# Fitting a nanobody to a bacterial toxin

The target is a bacterial toxin. Its site combines a helical surface with neighbouring strands and loops.

Toxin: MPIYKFTAKAQQDLTRIIHYTVEMWGQVQATTYIDGLESRAESLAQTPKIAKPCPDIYTGLRCFPYENHLLYFMEAPHGITIVRVLHEGMNPALHLEDAQNYKSKG

Starting nanobody: QVKLEESGGGLVQAGGSLRLSCAASERTVSRSPMAWFRQAPGAEREFVAVINVNGDKTYYADSVKGRFTISRDNAKVTVYLQMNNLKREDTAVYFCAVLSIGGYPDYARNVKYWGQGTQVTVSS

In silico complex, binder last:
Amino acid sequence: MPIYKFTAKAQQDLTRIIHYTVEMWGQVQATTYIDGLESRAESLAQTPKIAKPCPDIYTGLRCFPYENHLLYFMEAPHGITIVRVLHEGMNPALHLEDAQNYKSKG
Amino acid sequence: QVKLEESGGGLVQAGGSLRLSCAASERTVSRSPMAWFRQAPGAEREFVAVINVNGDKTYYADSVKGRFTISRDNAKVTVYLQMNNLKREDTAVYFCAVLSIGGYPDYARNVKYWGQGTQVTVSS
Repeated sequence: MPIYKFTAKAQQDLTRIIHYTVEMWGQVQATTYIDGLESRAESLAQTPKIAKPCPDIYTGLRCFPYENHLLYFMEAPHGITIVRVLHEGMNPALHLEDAQNYKSKG
Repeated sequence: QVKLEESGGGLVQAGGSLRLSCAASERTVSRSPMAWFRQAPGAEREFVAVINVNGDKTYYADSVKGRFTISRDNAKVTVYLQMNNLKREDTAVYFCAVLSIGGYPDYARNVKYWGQGTQVTVSS
């Protein structure tokens, strides 16, 4: 079964998203949002090639949206490794310097 | 489908006050943070203030802190902007906004619904 994994940096991204969405929308809606984001990550692990390649940023990187965020990931032998979860308005080139450290594994 | 109707704009002398209101057509808007943005002639639409779903957290652009107060009445599905000590640079069209879930208020594209805007003009 293909699986998804989060890098340490992507986990930090999720923590910030959780805190912000709880503060602004409350616990119930925030839980729904994060569950949906992780469900999207599961779907991408099964079929990673539906995601758009982002070679201009980093070779092998793909990105796919969930609501107001983008999941940036690389394919791995076990499925995918999500390297960042960035807000849609952020410049991915400024935030993806660590992606190379996870390229081969996921 | 969702309509946001701003009111309370107008012409005011510098140092004066105005109170803007924005009523939503759908009760579901009470489950979302609401915000005010403004757009001066020739400028991009900029964030002014946001209030969370419960009304207990507010954030303001630096340019309006201490002068503007955002509040909401969820029974009326209405958000307000009290603007005090108005300055000429506050002249703009003011827009009510409903944020989409997970969206940050400093990005206009995270707005799910926009109002039509109300003009505020501050004269010297």

Numbering is sequential along each chain, without an antibody scheme. Every structure and effect on binding here is a computational judgement, not a measurement. Each candidate modifies the parent sequence, the best design so far, and its substitutions carry forward only if it does better. Substituted residues are the nanobody's, and the residues they touch are the toxin's.

## CDR3 and its surroundings

Ile101 lies against toxin Trp25, Gln29 and Tyr33, while Gly102 grazes the surrounding surface. Do Ile101Pro and Gly102Leu leave binding increased, decreased or unchanged?

Prediction: Greatly decreased. No reliable pose emerges. Proline may distort the loop, or leucine may crowd it.

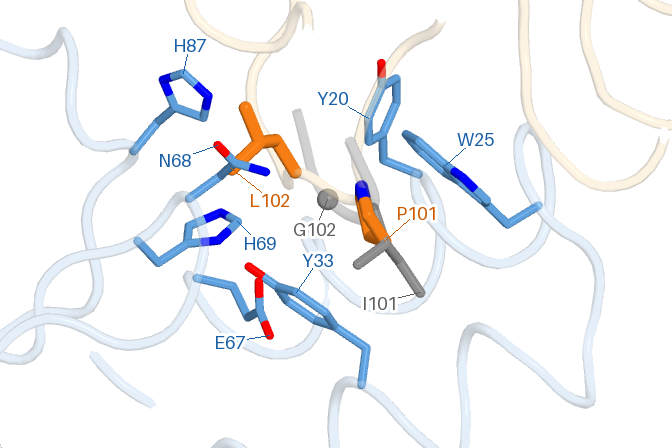
Ile101Pro and Gly102Leu overlaid on the parent pose (old side chains gray, new orange), with toxin Tyr20, Trp25 and Tyr33 in blue. Only one of the repeated predictions is pictured each time, with dashes for its possible hydrogen bonds; the discussion ignores those that don't recur across predictions.

Ser100 and Asn110 hydrogen-bond to toxin Asn68 and His87, respectively. Do Ser100Val and Asn110Leu favour or disfavour binding?

Prediction: They disfavour it. Both bonds give way to packing, probably a poor trade against polar partners.

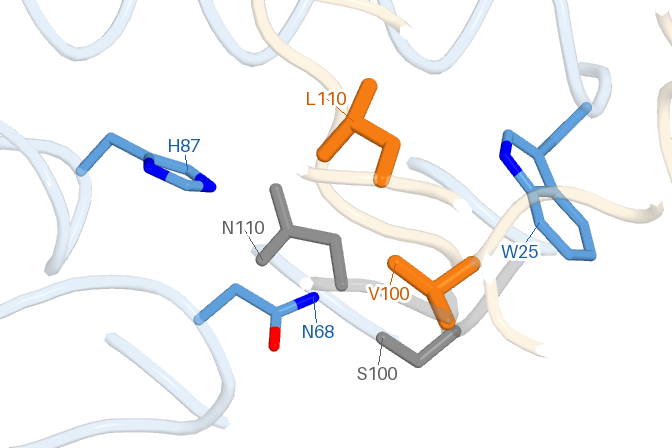
Ser100Val and Asn110Leu beside toxin Asn68 and His87.

Gly102 skims toxin Thr21, and Tyr107 covers His87 and Gly89. Is Gly102His with Tyr107His a gain-of-affinity pair?

Prediction: No, affinity falls sharply. His102 hydrogen-bonds to Thr21, but His107 has no stable partner. Bulk at 102 may unseat its neighbours.

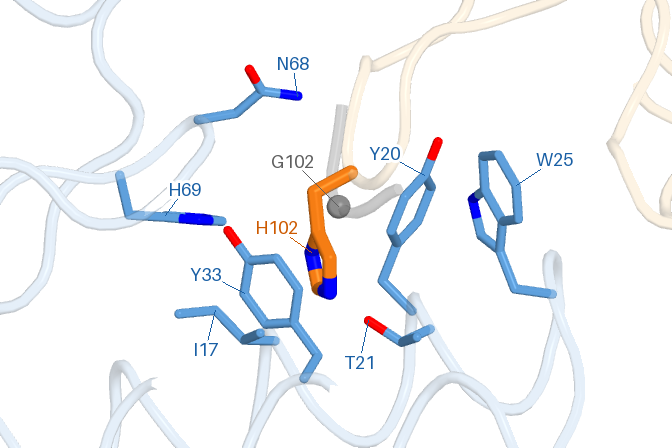
Gly102His beside toxin Thr21 and Tyr33.

Ser32 grazes toxin Trp25, while the backbones of Ile101 and Gly103 bond to Asn68 and Tyr20. Do Ser32Thr, Ile101Leu and Gly103Ile enhance affinity?

Prediction: No, it is much diminished. Thr32 meets Trp25, but both backbone bonds vanish, suggesting that CDR3 no longer fits.

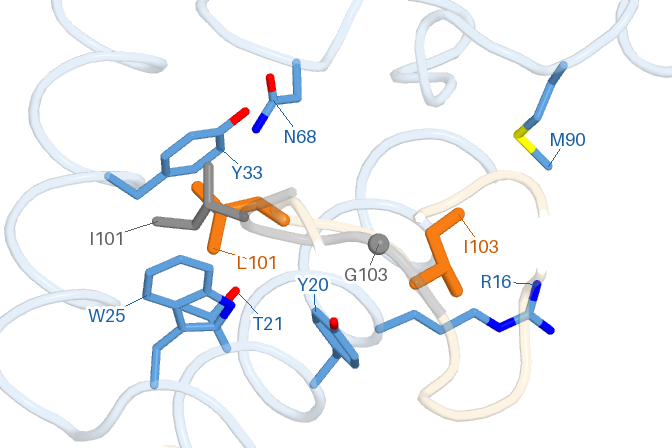
Ile101Leu and Gly103Ile near toxin Tyr20 and Asn68, with the parent overlaid on the new pose.

Ile101 spans toxin Trp25, Gln29 and Tyr33, and Gly103 bonds to Tyr20. How does a candidate with Ile101Thr and Gly103Phe bind?

Prediction: More weakly than the parent sequence. The pose shifts, with Phe103 reaching Arg16 and Ile17. Thr101 adds a bond to Asn68 but leaves Gln29 and Tyr33, perhaps too polar for this largely aromatic patch.

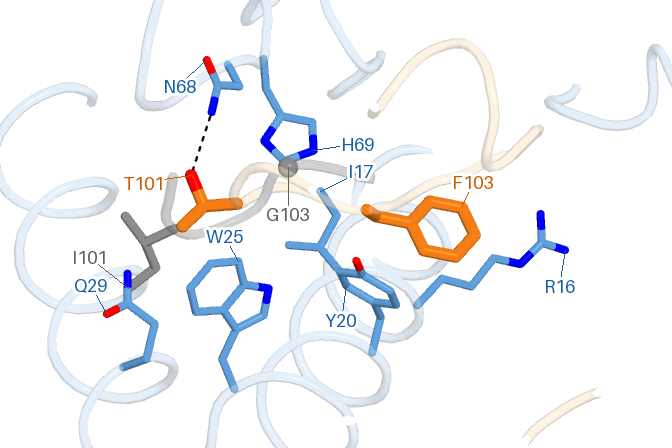
Ile101Thr and Gly103Phe beside toxin Ile17, Trp25 and Asn68.

## Around toxin Tyr20 and His87

Tyr104 rests on toxin Tyr20 and His87, and Asn110 hydrogen-bonds to His87. Do Tyr104Trp and Asn110Asp increase binding, decrease it or neither?

Prediction: They increase it, and both carry forward. Trp104 loses a backbone bond to His87 but reaches Met90, plausibly burying more nonpolar surface. Asp110 keeps its His87 bond and touches Asn68, despite the like charge of toxin Glu88 nearby.

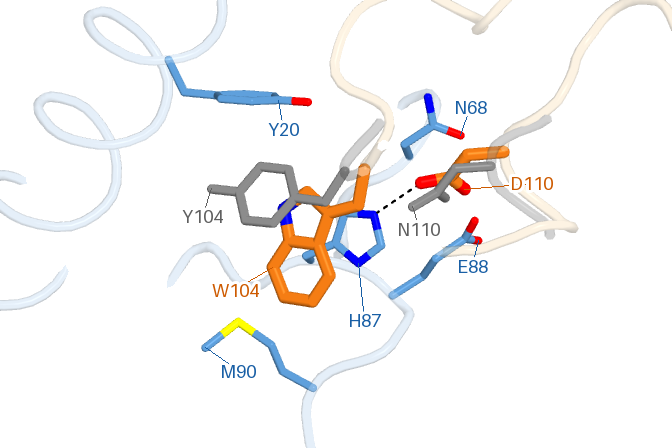
Tyr104Trp and Asn110Asp beside toxin His87, Glu88 and Met90.

Gly103 bonds to toxin Tyr20, and Trp104 now covers Tyr20, His87 and Met90. Do Gly103Val and Trp104Tyr favour or disfavour binding?

Prediction: They strongly disfavour it. In a shifted pose, Val103 meets Ile17 and Tyr104 only brushes Tyr20. Tyrosine fitted here earlier, which casts suspicion on valine.

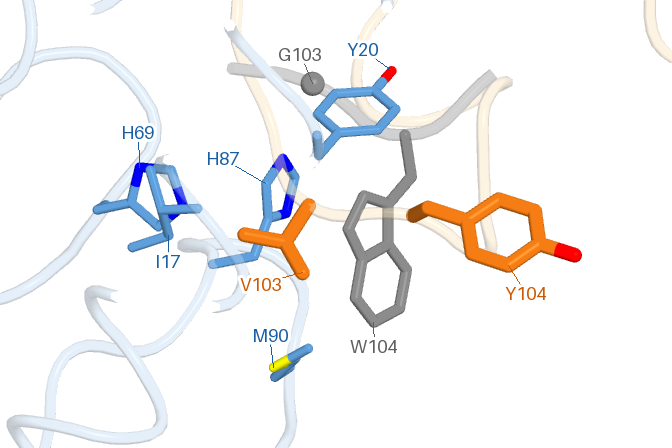
Gly103Val and Trp104Tyr near toxin Ile17 and Tyr20, with the parent overlaid on the new pose.

The backbones of Arg31 and Gly103 bond to toxin Gln29 and Tyr20, and Lys57 touches Glu23. Do Arg31Lys, Lys57Tyr and Gly103Ala bring a gain of affinity?

Prediction: No, they reduce it. Both bonds survive, Tyr57 adds Met24 and Ala103 meets Trp25. However, nanobody Tyr59 loses its Glu23 bond and Trp104 leaves Tyr20, which may outweigh those gains.

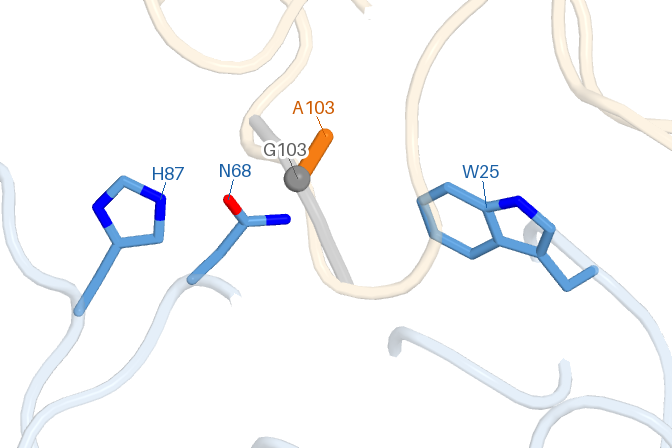
Gly103Ala beside toxin Trp25, Asn68 and His87.

Gly102 and Gly103 lie by toxin Tyr20, and Asp110 bonds to His87. Do Gly102Phe, Gly103Leu and Asp110Gly enhance affinity?

Prediction: No, it is greatly diminished. The nanobody cannot be placed with confidence, so crowding at the former glycines is only a guess.

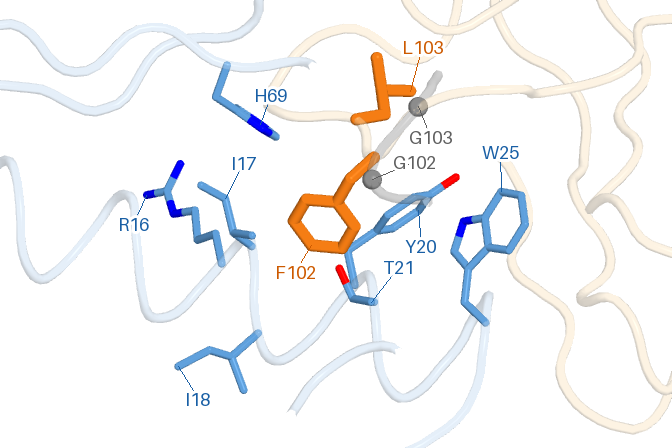
Gly102Phe and Gly103Leu beside toxin Tyr20, Thr21 and Trp25.

Arg31 bonds to toxin Gln29, while Tyr107 and Asp110 both engage His87. How does a candidate with Arg31Phe, Tyr107Trp and Asp110Glu bind?

Prediction: Far more weakly than the parent sequence. Phe31 keeps the backbone bond, but Trp107 moves to Tyr20 and Met24, and Glu110 bonds to Tyr20 instead of His87. The larger side chains may not fit the old arrangement.

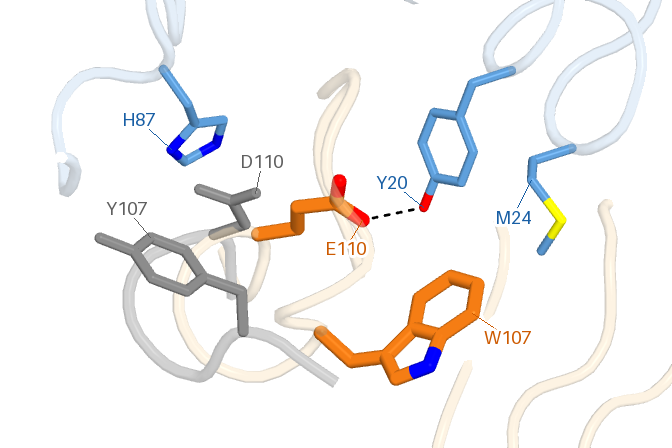
Tyr107Trp and Asp110Glu near toxin Tyr20, Met24 and His87, with the parent overlaid on the new pose.

## The toxin's helical surface

Ser32 in CDR1 and Pro105 in CDR3 only brush toxin Trp25 and Tyr20, respectively. With Ser32Tyr and Pro105Tyr, is binding increased, decreased or unchanged?

Prediction: Increased, and both join the parent sequence. Tyr105 lies against Tyr20 and forms a backbone bond to it, possibly because removing proline frees the backbone. Tyr32 makes little contact, though neither substitution is tested alone.

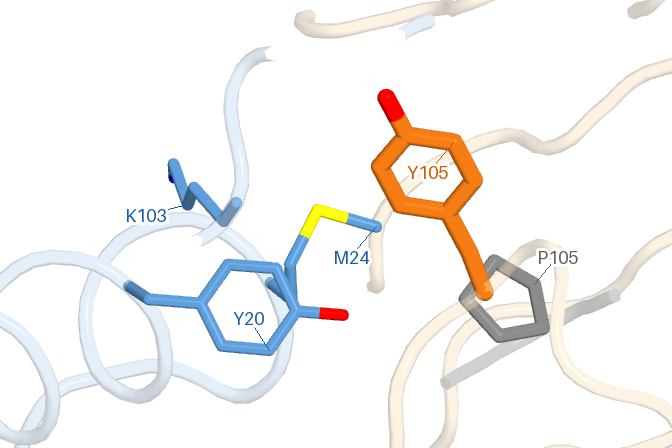
Pro105Tyr beside toxin Tyr20 and Met24.

Tyr59 in CDR2 hydrogen-bonds to toxin Glu23, and Ser100 to Asn68. Do Tyr59Trp and Ser100Thr favour or disfavour binding?

Prediction: They disfavour it. Thr100 keeps its bond, whereas Trp59 reaches Met24 but stops bonding to Glu23. That carboxylate probably prefers tyrosine's hydroxyl.

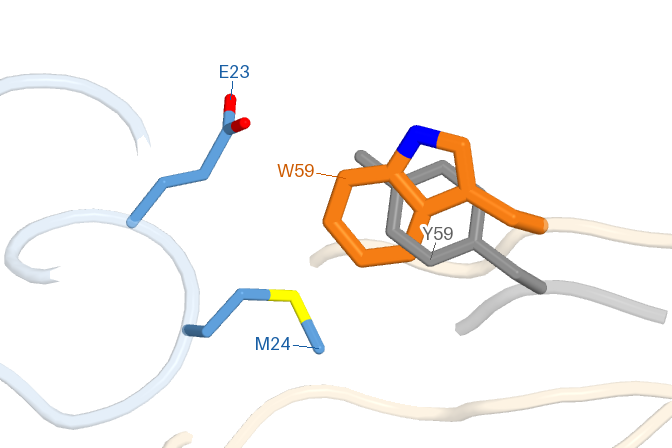
Tyr59Trp beside toxin Glu23 and Met24.

Pro33 and Val53 sit against toxin Met24 and Trp25, and Ile101 also touches Trp25. Do Pro33Ala, Val53Tyr and Ile101Val bring a gain of affinity?

Prediction: Yes, affinity improves, and all three are kept. Ala33 and Val101 preserve their contacts, Tyr53 extends to Gly26, and nanobody Tyr32 now rests on Trp25 and hydrogen-bonds to Gln29. The smaller side chains may let the loops settle closer.

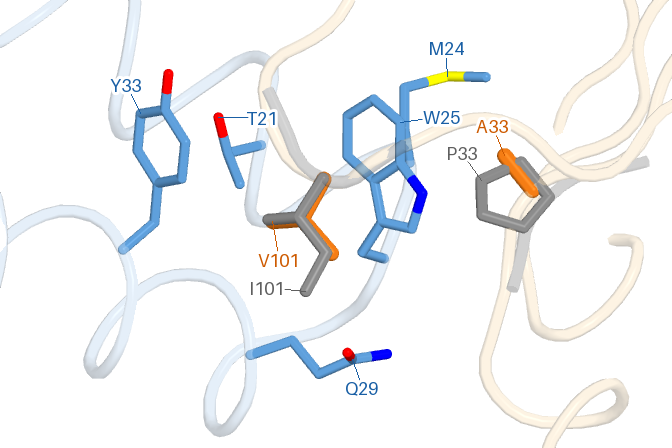
Pro33Ala and Ile101Val beside toxin Met24, Trp25 and Gln29.

Val101 touches toxin Trp25, Gln29 and Tyr33, Tyr105 meets Tyr20 and Lys105, and Tyr107 covers His87 through Gly89. Do Val101Pro, Tyr105Gly and Tyr107Arg enhance affinity?

Prediction: No, it is much diminished. Backbone bonds persist at 101 and 105, but packing shrinks at all three positions, the likely cost.

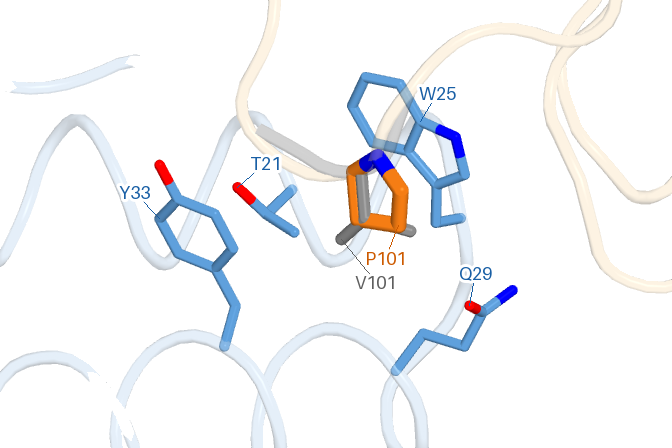
Val101Pro beside toxin Trp25, Gln29 and Tyr33.

Tyr32 hydrogen-bonds to toxin Gln29, and Asn52 to the Glu23 backbone. How does a candidate with Tyr32Val and Asn52Gly bind?

Prediction: Much more weakly. Val32 still touches Trp25, but neither replacement has a polar side chain, and losing both bonds probably matters.

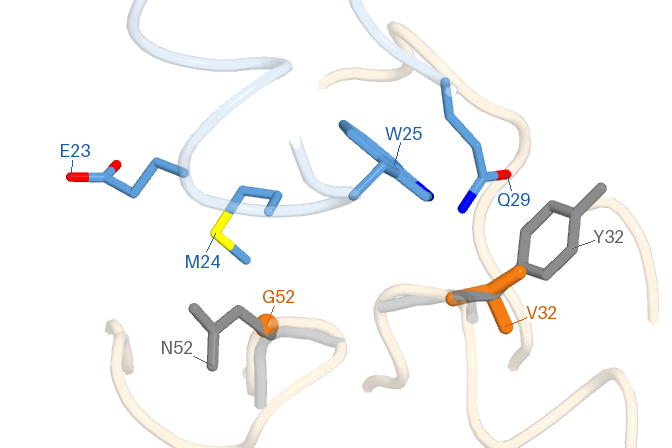
Tyr32Val and Asn52Gly beside toxin Glu23, Trp25 and Gln29.

Tyr53 covers toxin Met24 through Gly26, and Tyr105 rests on Tyr20. Do Tyr53Arg and Tyr105Gln increase binding, decrease it or neither?

Prediction: They decrease it greatly. Lost aromatic packing is plausible, but there is no dependable pose to explain the result.

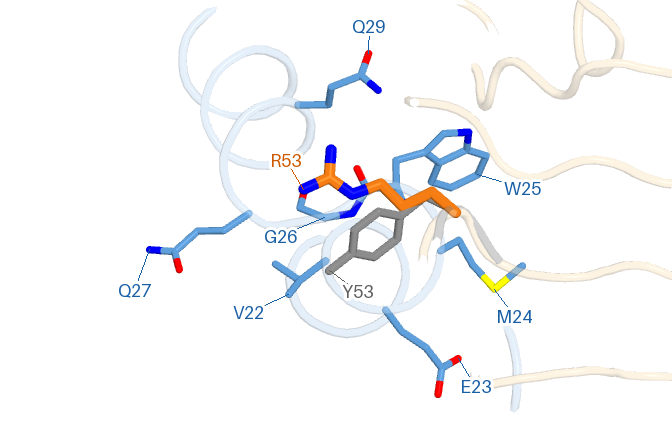
Tyr53Arg overlaid on the parent pose near toxin Met24, Trp25 and Gly26.

Tyr32 and Val101 both contact toxin Trp25 and Gln29. Do Tyr32Glu and Val101Met favour or disfavour binding?

Prediction: They disfavour it. Met101 retains valine's contacts, while Glu32 hydrogen-bonds to Trp25 but gives up tyrosine's packing and Gln29 bond. The missing ring seems the likelier cause.

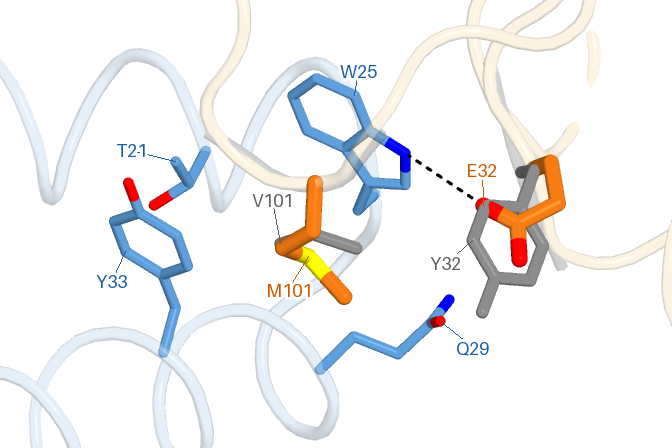
Tyr32Glu and Val101Met beside toxin Trp25 and Gln29.

## The middle of CDR3

Gly103 and Tyr105 both make backbone bonds to toxin Tyr20. Is Gly103Asp with Tyr105Ser a gain-of-affinity pair?

Prediction: No, affinity drops steeply. Asp103 bonds to His87 instead and Ser105 scarcely reaches Tyr20, so the loop apparently loses an anchor.

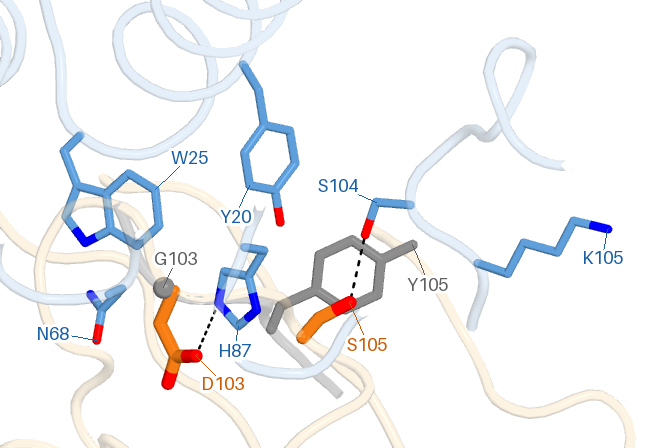
Gly103Asp and Tyr105Ser beside toxin Tyr20 and His87.

Gly102 skims toxin Thr21, Tyr33 and His69, and Tyr107 covers His87 through Gly89. Do Gly102Trp and Tyr107Asn enhance affinity?

Prediction: No, it is greatly diminished. Trp102 presses against those neighbours, but Asn107 finds no lasting contact and nanobody Tyr32 leaves Gln29. Added bulk may again displace other contacts.

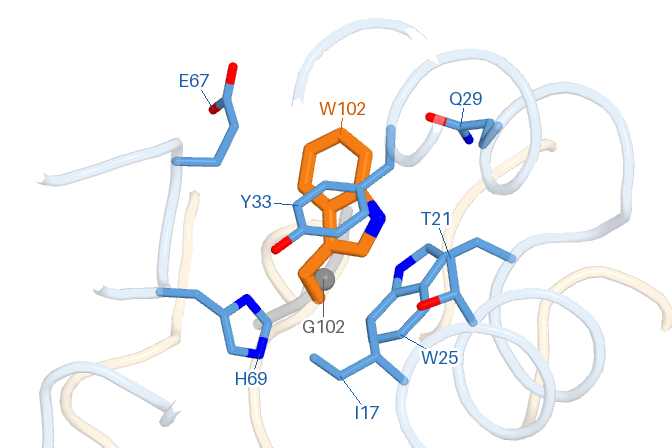
Gly102Trp beside toxin Thr21, Tyr33 and His69.

## The whole interface

The best design carries Ser32Tyr, Pro33Ala, Val53Tyr, Ile101Val, Tyr104Trp, Pro105Tyr and Asn110Asp. Its interface is confidently modelled, and its predicted binding is far better than the starting nanobody's.

Final nanobody: QVKLEESGGGLVQAGGSLRLSCAASERTVSRYAMAWFRQAPGAEREFVAVINYNGDKTYYADSVKGRFTISRDNAKVTVYLQMNNLKREDTAVYFCAVLSVGGWYDYARDVKYWGQGTQVTVSS

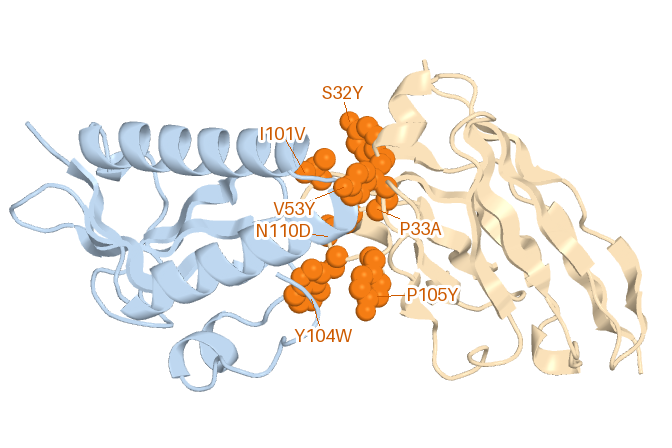
The final complex, with the toxin pale blue, the nanobody pale orange and side chains that differ from the start as orange spheres.

Because substitutions come in groups, preferences at single positions are inferences. Around toxin Met24, Trp25 and Gln29, the predictions favour tyrosines at nanobody positions 32 and 53, with compact nonpolar residues at 33 and 101. They favour CDR3 aromatics too: Trp104 against toxin His87 and Met90, Tyr105 against toxin Tyr20, and Tyr107 across toxin His87 through Gly89. Nanobody Asn52, Tyr59, Ser100 and Asp110 supply hydrogen bonds, and Asp106 forms a salt bridge with toxin Lys105.

The predictions also favour keeping nanobody Gly102 and Gly103, since every candidate replacing either fares worse. They argue against proline at 101, replacing Tyr107, and trading established hydrogen bonds for extra bulk.